The target is acylphosphatase from Campylobacterales.

Target sequence: MTLHILISGVVQGVGYRNFAQKKARELEITGSIRNLEDFRVEVYASAADMEFLNAFVSLLKIGPERARVDTVQTKIIPPKAFQDFVILRD

Starting nanobody (VHH) binder, numbered sequentially along the chain: EVQLVESGGGLVQPGRSLTLSCAASGFTVSDYAMGWYRQAPGKQRELVALIAGGITFYADSVKGRFTISRDNAKNSIYLQMNSLRPEDTALYYCAKDRTPLVSLINSGYFYWGQGTQVTVSS

Predicted structure:
Amino acid sequence: MTLHILISGVVQGVGYRNFAQKKARELEITGSIRNLEDFRVEVYASAADMEFLNAFVSLLKIGPERARVDTVQTKIIPPKAFQDFVILRD
Amino acid sequence: EVQLVESGGGLVQPGRSLTLSCAASGFTVSDYAMGWYRQAPGKQRELVALIAGGITFYADSVKGRFTISRDNAKNSIYLQMNSLRPEDTALYYCAKDRTPLVSLINSGYFYWGQGTQVTVSS
């Protein structure tokens, strides 16, 4: 199962992507995270066990201490394969 | 119809323990991510503990001292707080994810209780 996630708030330049990558690895989530030009954060998250995806989304709503997470929007998308959870900087 | 009622706060000395309770109605607690947050005066809200299905998480500052638990028969969650410190002083909130664990459609918000005050001072 793969989720497409869009996150708004004060979420860039506050350690959000590193926070997400650390939590994803703890939950065996694969995917990617990137900063968007409109100051949102975009996440793709894949796992076989939906319970771990649910926990990951709940952690994304919280974020690191310096972040203010205003919205987290999720959509189920067609499955995508990822090797790890990577931060995309370009 | 959704209600979260926190209780168990109070004034305690450093090193003592408290148990916070959150009685839920209008939904089944095991179907959602549930958690405890706290906010001290002049500070930002922070996550203390989260329980989602069989998975728990703790803030680094409370790991090893606090334990979140769920009692499905009482439709409640708890926070056992041991070895309390003055920096644990805060208003503690019970929180419910708006979206069920088995449905990941358009979730974005937590629903909050009114909070229970914990004050740790000598």
């Amino acid at each position: 199962m793969t989720l497409h996630i869009l996150i708004s708030g004060v979420v860039q330049g506050v350690g959000y992507r590193n926070f997400a990558q650390k939590k994803a690895r703890e939950l065996e989530i694969t995917g990617s995270i990137r900063n968007l030009e409109d100051f949102r954060v975009e996440v793709y998250a894949s796992a076989a066990d939906m319970e771990f995806l649910n926990a990951f989304v709940s952690l994304l709503k919280i974020g690191p201490e310096r972040a203010r997470v205003d919205t987290v929007q999720t959509k189920i998308i067609p499955p995508k394969a990822f090797q790890d959870f990577v931060i995309l900087r370009d | 119809e959704v209600q979260l009622v926190e209780s168990g706060g109070g004034l305690v000395q450093p090193g003592r323990s408290l148990t916070l309770s959150c009685a839920a109605s209008g939904f089944t607690v095991s179907d959602y991510a549930m958690g405890w947050y706290r906010q001290a005066p002049g500070k930002q809200r922070e996550l203390v503990a989260l329980i989602a299905g069989g998975i728990t998480f703790y803030a680094d500052s409370v790991k090893g001292r606090f334990t979140i638990s769920r009692d499905n028969a009482k439709n409640s969650i708890y926070l056992q707080m041991n070895s309390l410190r003055p920096e644990d002083t805060a208003l503690y909130y019970c929180a419910k994810d708006r979206t069920p664990l088995v449905s990941l459609i358009n979730s974005g918000y937590f629903y909050w209780g009114q909070g229970t005050q914990v004050t740790v001072s000598s």

All structures and changes in binding described here come from computation, not experiment.

## L50Y

L50Y, in the binder's CDR2, is predicted to weaken binding relative to the starting design, which remains the reference. Neither sequence can be placed reliably on the target, so contacts cannot explain why the larger aromatic side chain fares worse.

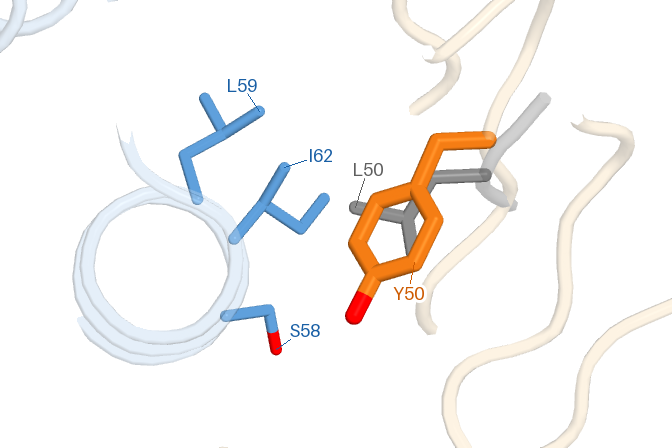
L50Y with target S58, L59 and I62; close-ups show the old side chain in gray, the new one in orange and target residues in blue. These views use one predicted model apiece and draw its polar contacts as dashes; the text follows the consensus of the predictions, so the two can differ.

## G108E

Predicted affinity decreases with G108E in CDR3. The substitution replaces a flexible glycine with a negatively charged residue, but the binding orientation is uncertain before and after, so no particular target residue can be blamed.

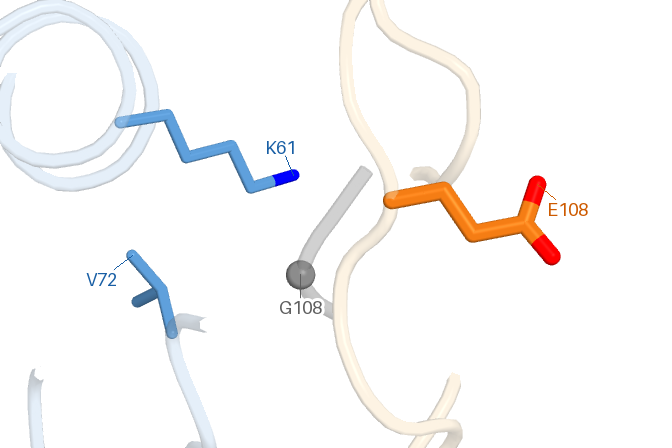
G108E with target K61 and V72.

## G108Q

G108Q, a neutral counterpart of the previous substitution, is also predicted to weaken binding. There is still no dependable model of the complex, although the two results suggest that negative charge alone is not the problem.

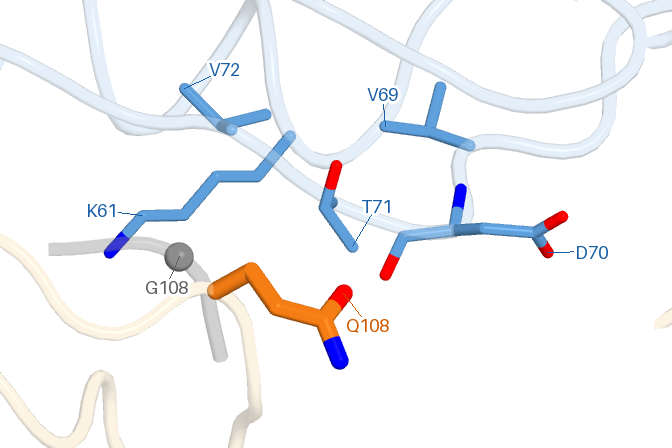
G108Q with target K61, V69, D70, T71 and V72.

## F57N

With F57N in CDR2, predicted affinity increases greatly, and the binder now takes up a well-defined position. N57 hydrogen bonds to target K23 and E26 and rests against target K23 and L59. A short amide probably suits this charged helical patch because it offers polar partners that a phenyl ring cannot. This variant becomes the reference.

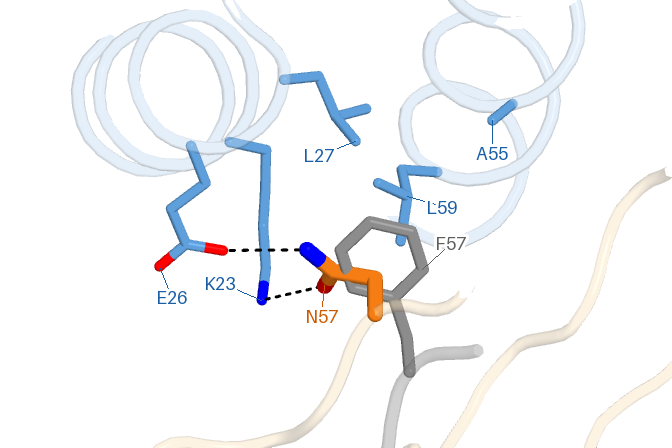
F57N with target K23, E26, L27, A55 and L59.

## I105L

I105L in CDR3 leaves predicted affinity essentially unchanged. The isoleucine only grazes target V72, and the leucine has no persistent partner, so little seems to depend on the difference in shape. The reference keeps I105.

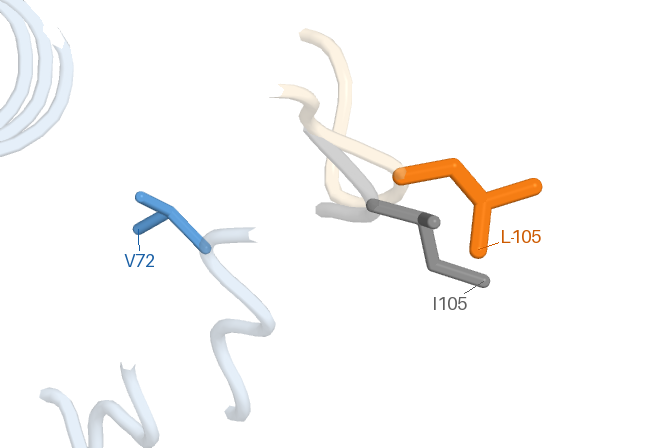
I105L with target V72.

## I55M

The CDR2 substitution I55M is predicted to weaken binding severely. Both side chains lie against target E51, F52 and A55, and M55 even adds a hydrogen bond from its backbone to that glutamate. The contacts do not explain the loss; possibly the branched isoleucine fits this surface better than a flexible methionine.

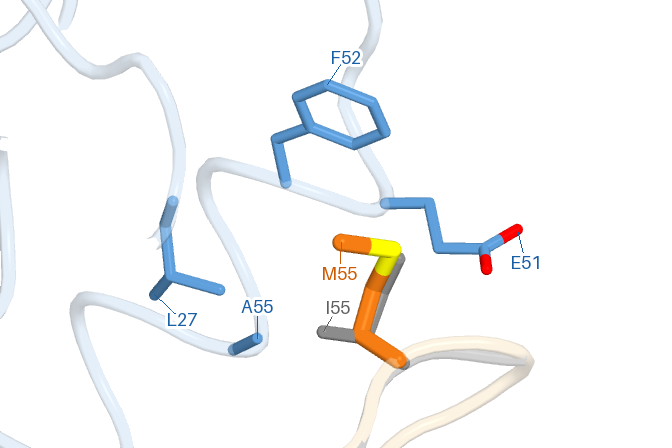
I55M with target L27, E51, F52 and A55.

## N57I

Predicted affinity decreases with N57I in CDR2. Isoleucine contacts target L27 and L59 but gives up the hydrogen bonds to target K23 and E26. Elsewhere, binder L104 gains contact with target M50, while binder L50 and N106 lose packing against target S58 and V72, respectively. Hydrophobic contact appears to be a poor replacement for the polar bonds of N57.

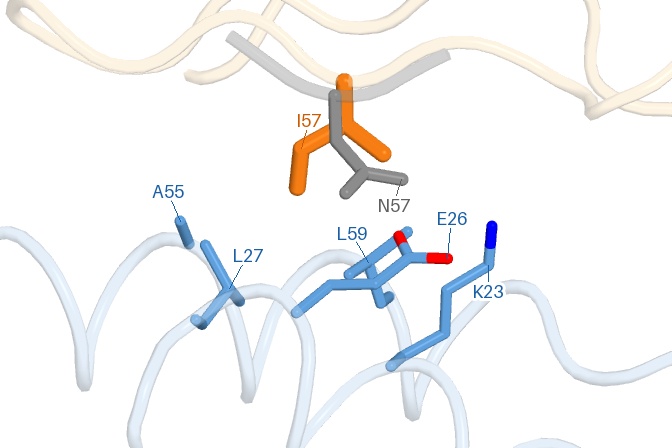
N57I with target K23, E26, L27, A55 and L59.

## F110N

F110N, near the end of CDR3, is predicted to weaken binding. The phenyl ring sits against target I62, whereas asparagine makes no lasting contact, and binder N106 also loses its packing with target V72. The likely cost is the removal of a nonpolar partner for the target's isoleucine.

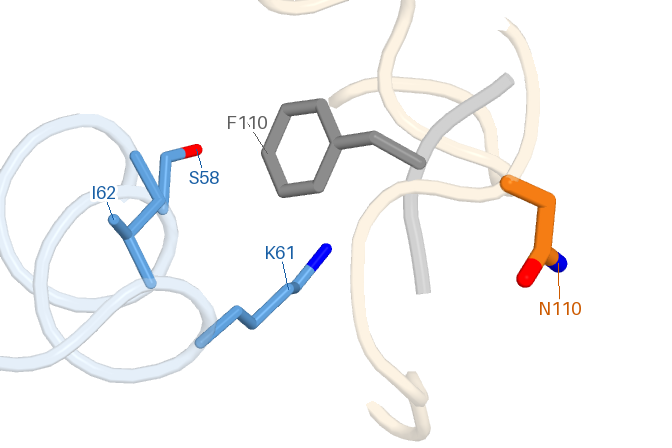
F110N with target S58, K61 and I62.

## N106S

N106S in CDR3 is predicted to strengthen binding. Serine keeps the packing against target K61 and the backbone pairing with target V72, though it drops the hydrogen bond to the former and the packing on the latter. Binder G108 gains a backbone pairing with target V69, and binder Y109 a hydrogen bond to target D70, while binder L50, N57 and D97 lose some packing. The smaller residue may let the loop settle along the target's strand. The new reference carries F57N and N106S.

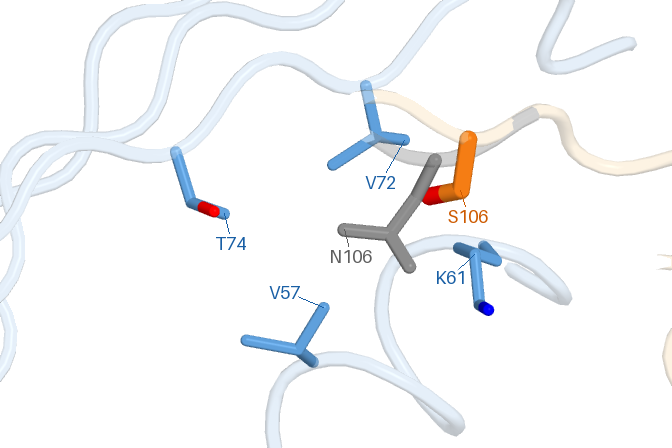
N106S with target V57, K61, V72 and T74.

## G54S

G54S in CDR2 makes no appreciable difference to predicted affinity. Serine retains the backbone hydrogen bond to target E51 and adds a bond through its hydroxyl, which perhaps only replaces one to water. The substitution is not carried forward.

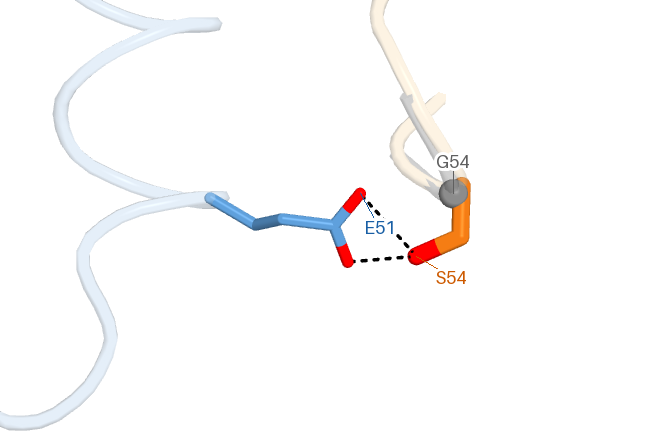
G54S with target E51.

## V102G and Y109E

Predicted affinity increases when V102G and Y109E are made together in CDR3. Binder position 102 stays in marginal contact with target N54, while E109 loses the tyrosine's hydrogen bond to target D70 and finds no stable replacement. Binder N57 regains its packing against target K23. These contacts do not clearly account for the gain, and neither substitution can be credited alone. Both enter the reference.

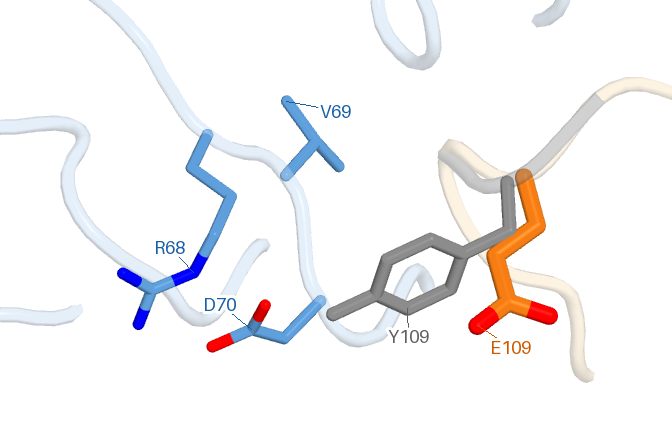
Y109E with target R68, V69 and D70.

## L101T and L104S

With L101T and L104S in CDR3, predicted affinity stays about level. Binder position 101 remains at the fringe of the interface, near target S58. S104 loses a hydrogen bond to target T74 but keeps the backbone pairing with it, which apparently does not require leucine. The reference is unchanged.

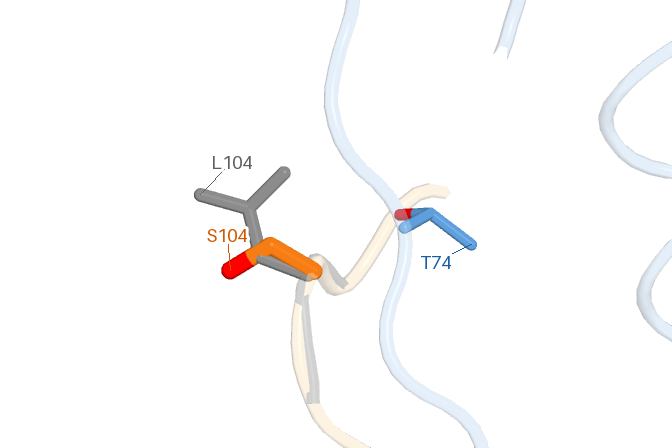
L104S with target T74.

## D97L and S107Y

Combining D97L and S107Y in CDR3 is predicted to weaken binding drastically, and the variant cannot be positioned with confidence. In the reference, D97 forms a salt bridge with target K61, and S107 lightly brushes target K61, V69, D70 and T71. Losing the charge pair, crowding the strand with tyrosine, or both could be responsible.

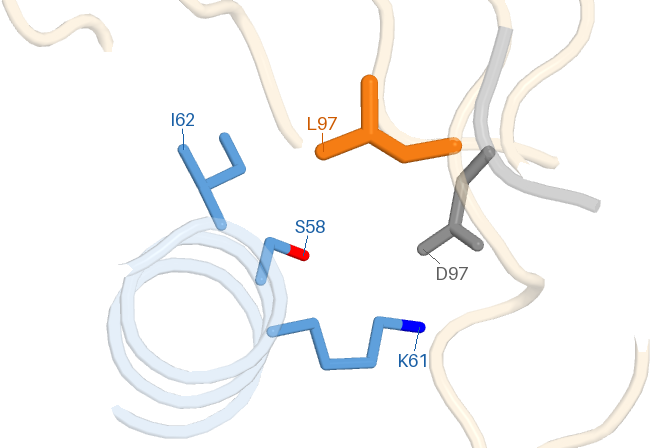
D97L, overlaid on the reference's pose, with target S58, K61 and I62.

## G53N and L101F

Predicted affinity decreases sharply with G53N in CDR2 and L101F in CDR3. N53 presses against target E51, while F101, like the leucine, only skims target N54 and S58. Backbone hydrogen bonds from binder G54 to target E51 and from binder L104 to target T74 are lost. Added bulk may disturb the loops, but the two substitutions cannot be separated.

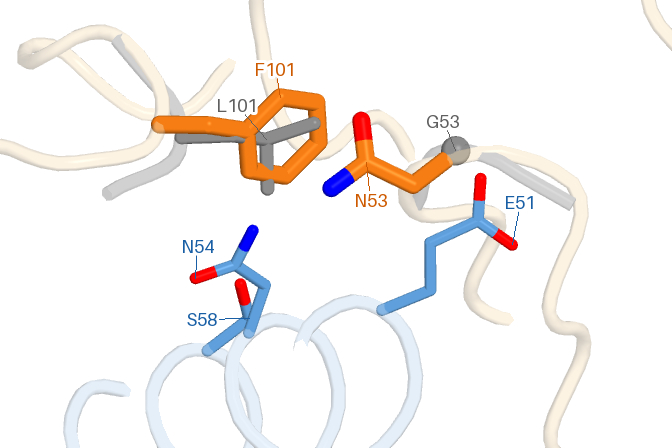
L101F and G53N with target E51, N54 and S58.

## G54I and G102N

G54I in CDR2, paired with G102N in CDR3, is predicted to weaken binding. I54 trades the backbone hydrogen bond to target E51 for packing against it, and N102 hardly reaches target M50 and N54. The lost bond is a plausible cause, since the tolerated G54S keeps it, but G102N may contribute.

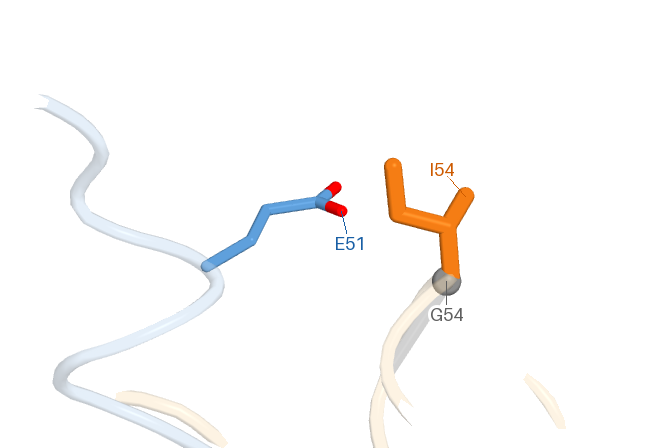
G54I with target E51.

## S106M

S106M in CDR3 brings a large decrease in predicted affinity. Methionine keeps the serine's contacts and adds packing against target V57 and V72. However, the backbone pairing of binder G108 moves from target V69 to D70, and the backbone of binder S107 bonds to target K61. The longer side chain seems to change how the loop aligns with the strand, at a cost that extra packing does not repay.

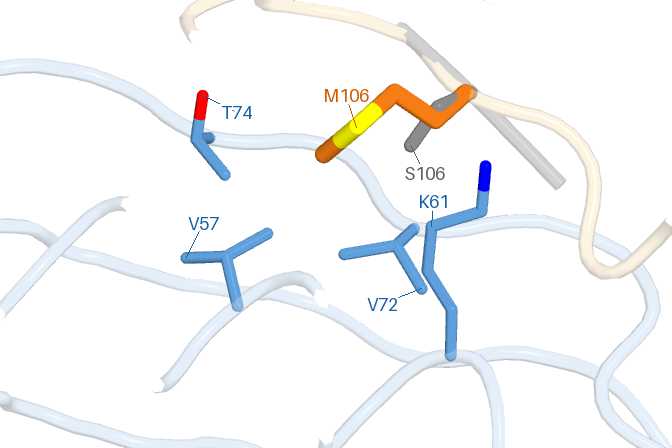
S106M with target V57, K61, V72 and T74.

## A52N

A52N in CDR2 is predicted to weaken binding greatly. Asparagine still lies against target A55 and adds hydrogen bonds to target S58 and the backbone of target N54. Binder L50 gains packing with target S58 and I62, and binder K63 is no longer close to the like-charged target K22. These apparently favorable changes leave the result unexplained, though burying an amide where a methyl group fits may be costly.

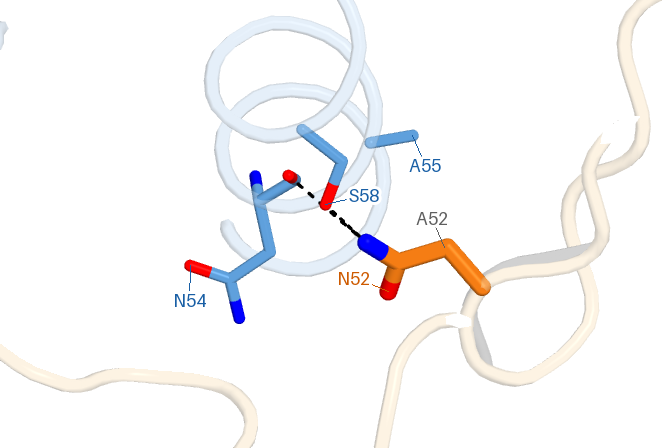
A52N with target N54, A55 and S58.

## A33N and G102D

With A33N in CDR1 and G102D in CDR3, predicted affinity decreases. Where alanine only grazes target S58, N33 hydrogen bonds to target N54 and S58; D102 stays peripheral. The binder shifts, and its L47 moves from target I62 to L59. Despite new contacts for binder L50 and D97, its L104 loses the backbone pairing with target T74 and its S106 the packing against target K61. The displacement may outweigh the new bonds, with neither substitution isolated as the cause.

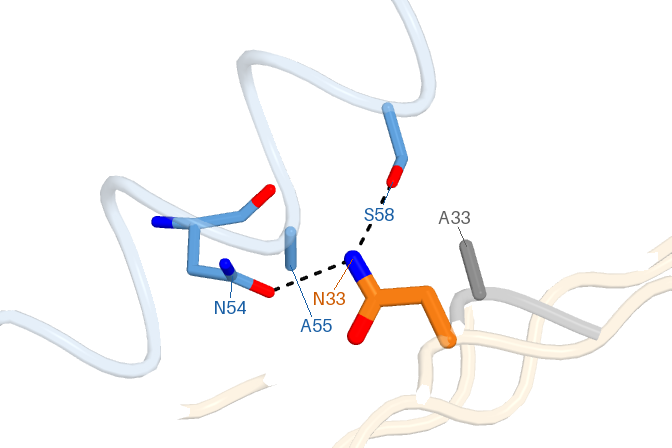
A33N with target N54, A55 and S58.

## N57Q and S106Q

Together, N57Q in CDR2 and S106Q in CDR3 are predicted to weaken binding severely. Q57 contacts target L27 and L59 but lacks the hydrogen bonds to target K23 and E26, despite retaining an amide. Q106 and the neighboring S107 backbone gain hydrogen bonds to target K61, while binder G108 switches from target V69 to D70, as with S106M. Excess length at either position could explain the outcome.

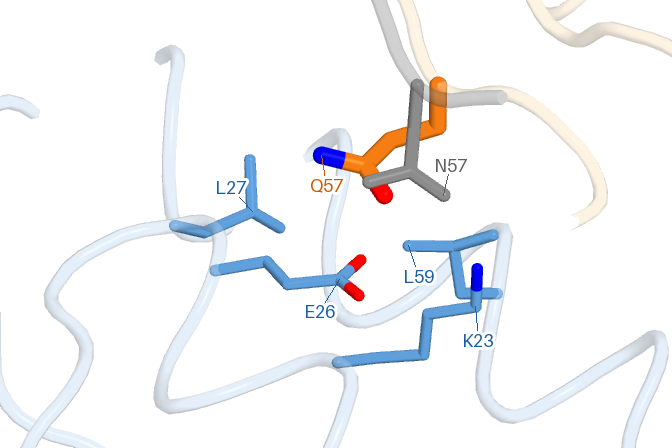
N57Q with target K23, E26, L27 and L59.

## What the target wants from a binder

The best design carries F57N, V102G, N106S and Y109E. Its predicted affinity is far higher than the starting design's, and its interface is modelled with confidence.

Final sequence: EVQLVESGGGLVQPGRSLTLSCAASGFTVSDYAMGWYRQAPGKQRELVALIAGGITNYADSVKGRFTISRDNAKNSIYLQMNSLRPEDTALYYCAKDRTPLGSLISSGEFYWGQGTQVTVSS

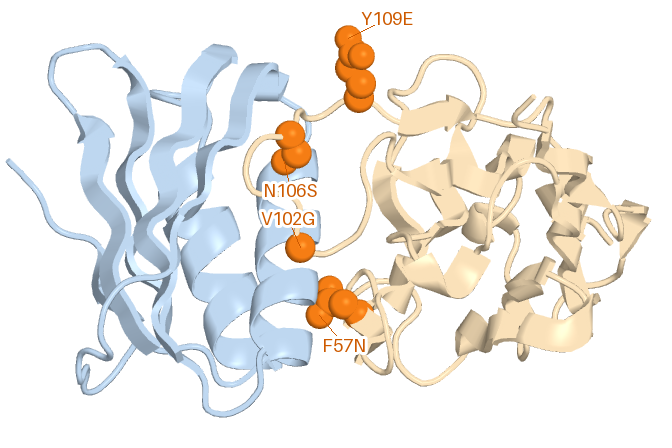
The final complex, with the target in pale blue, the binder in pale orange and side chains that differ from the start as orange spheres.

Against the target's helices, the predictions favor a compact CDR2. Binder position 57 does best with asparagine, which hydrogen bonds to target K23 and E26. Binder A52 supplies a small nonpolar group against target A55, the binder's G54 backbone bonds to target E51, and its branched I55 covers target E51, F52 and A55.

In CDR3, the predictions favor backbone pairing of binder L104, S106 and G108 with target T74, V72 and V69, respectively, with a small side chain at position 106. Target K61 is met by the binder's acidic D97 and polar T99, and target I62 by the binder's aromatic F110 and framework Y37 and L47. Framework D60 and K63 also form modelled salt bridges with target K22 and E26, though no variant tests them.

The predictions argue against hydrophobic replacements for binder N57, longer side chains at 106, methionine at 55, and asparagine at 52 or 110. Extra contacts are a poor guide on their own: several variants gain them yet lose predicted affinity, often as existing backbone hydrogen bonds break or shift.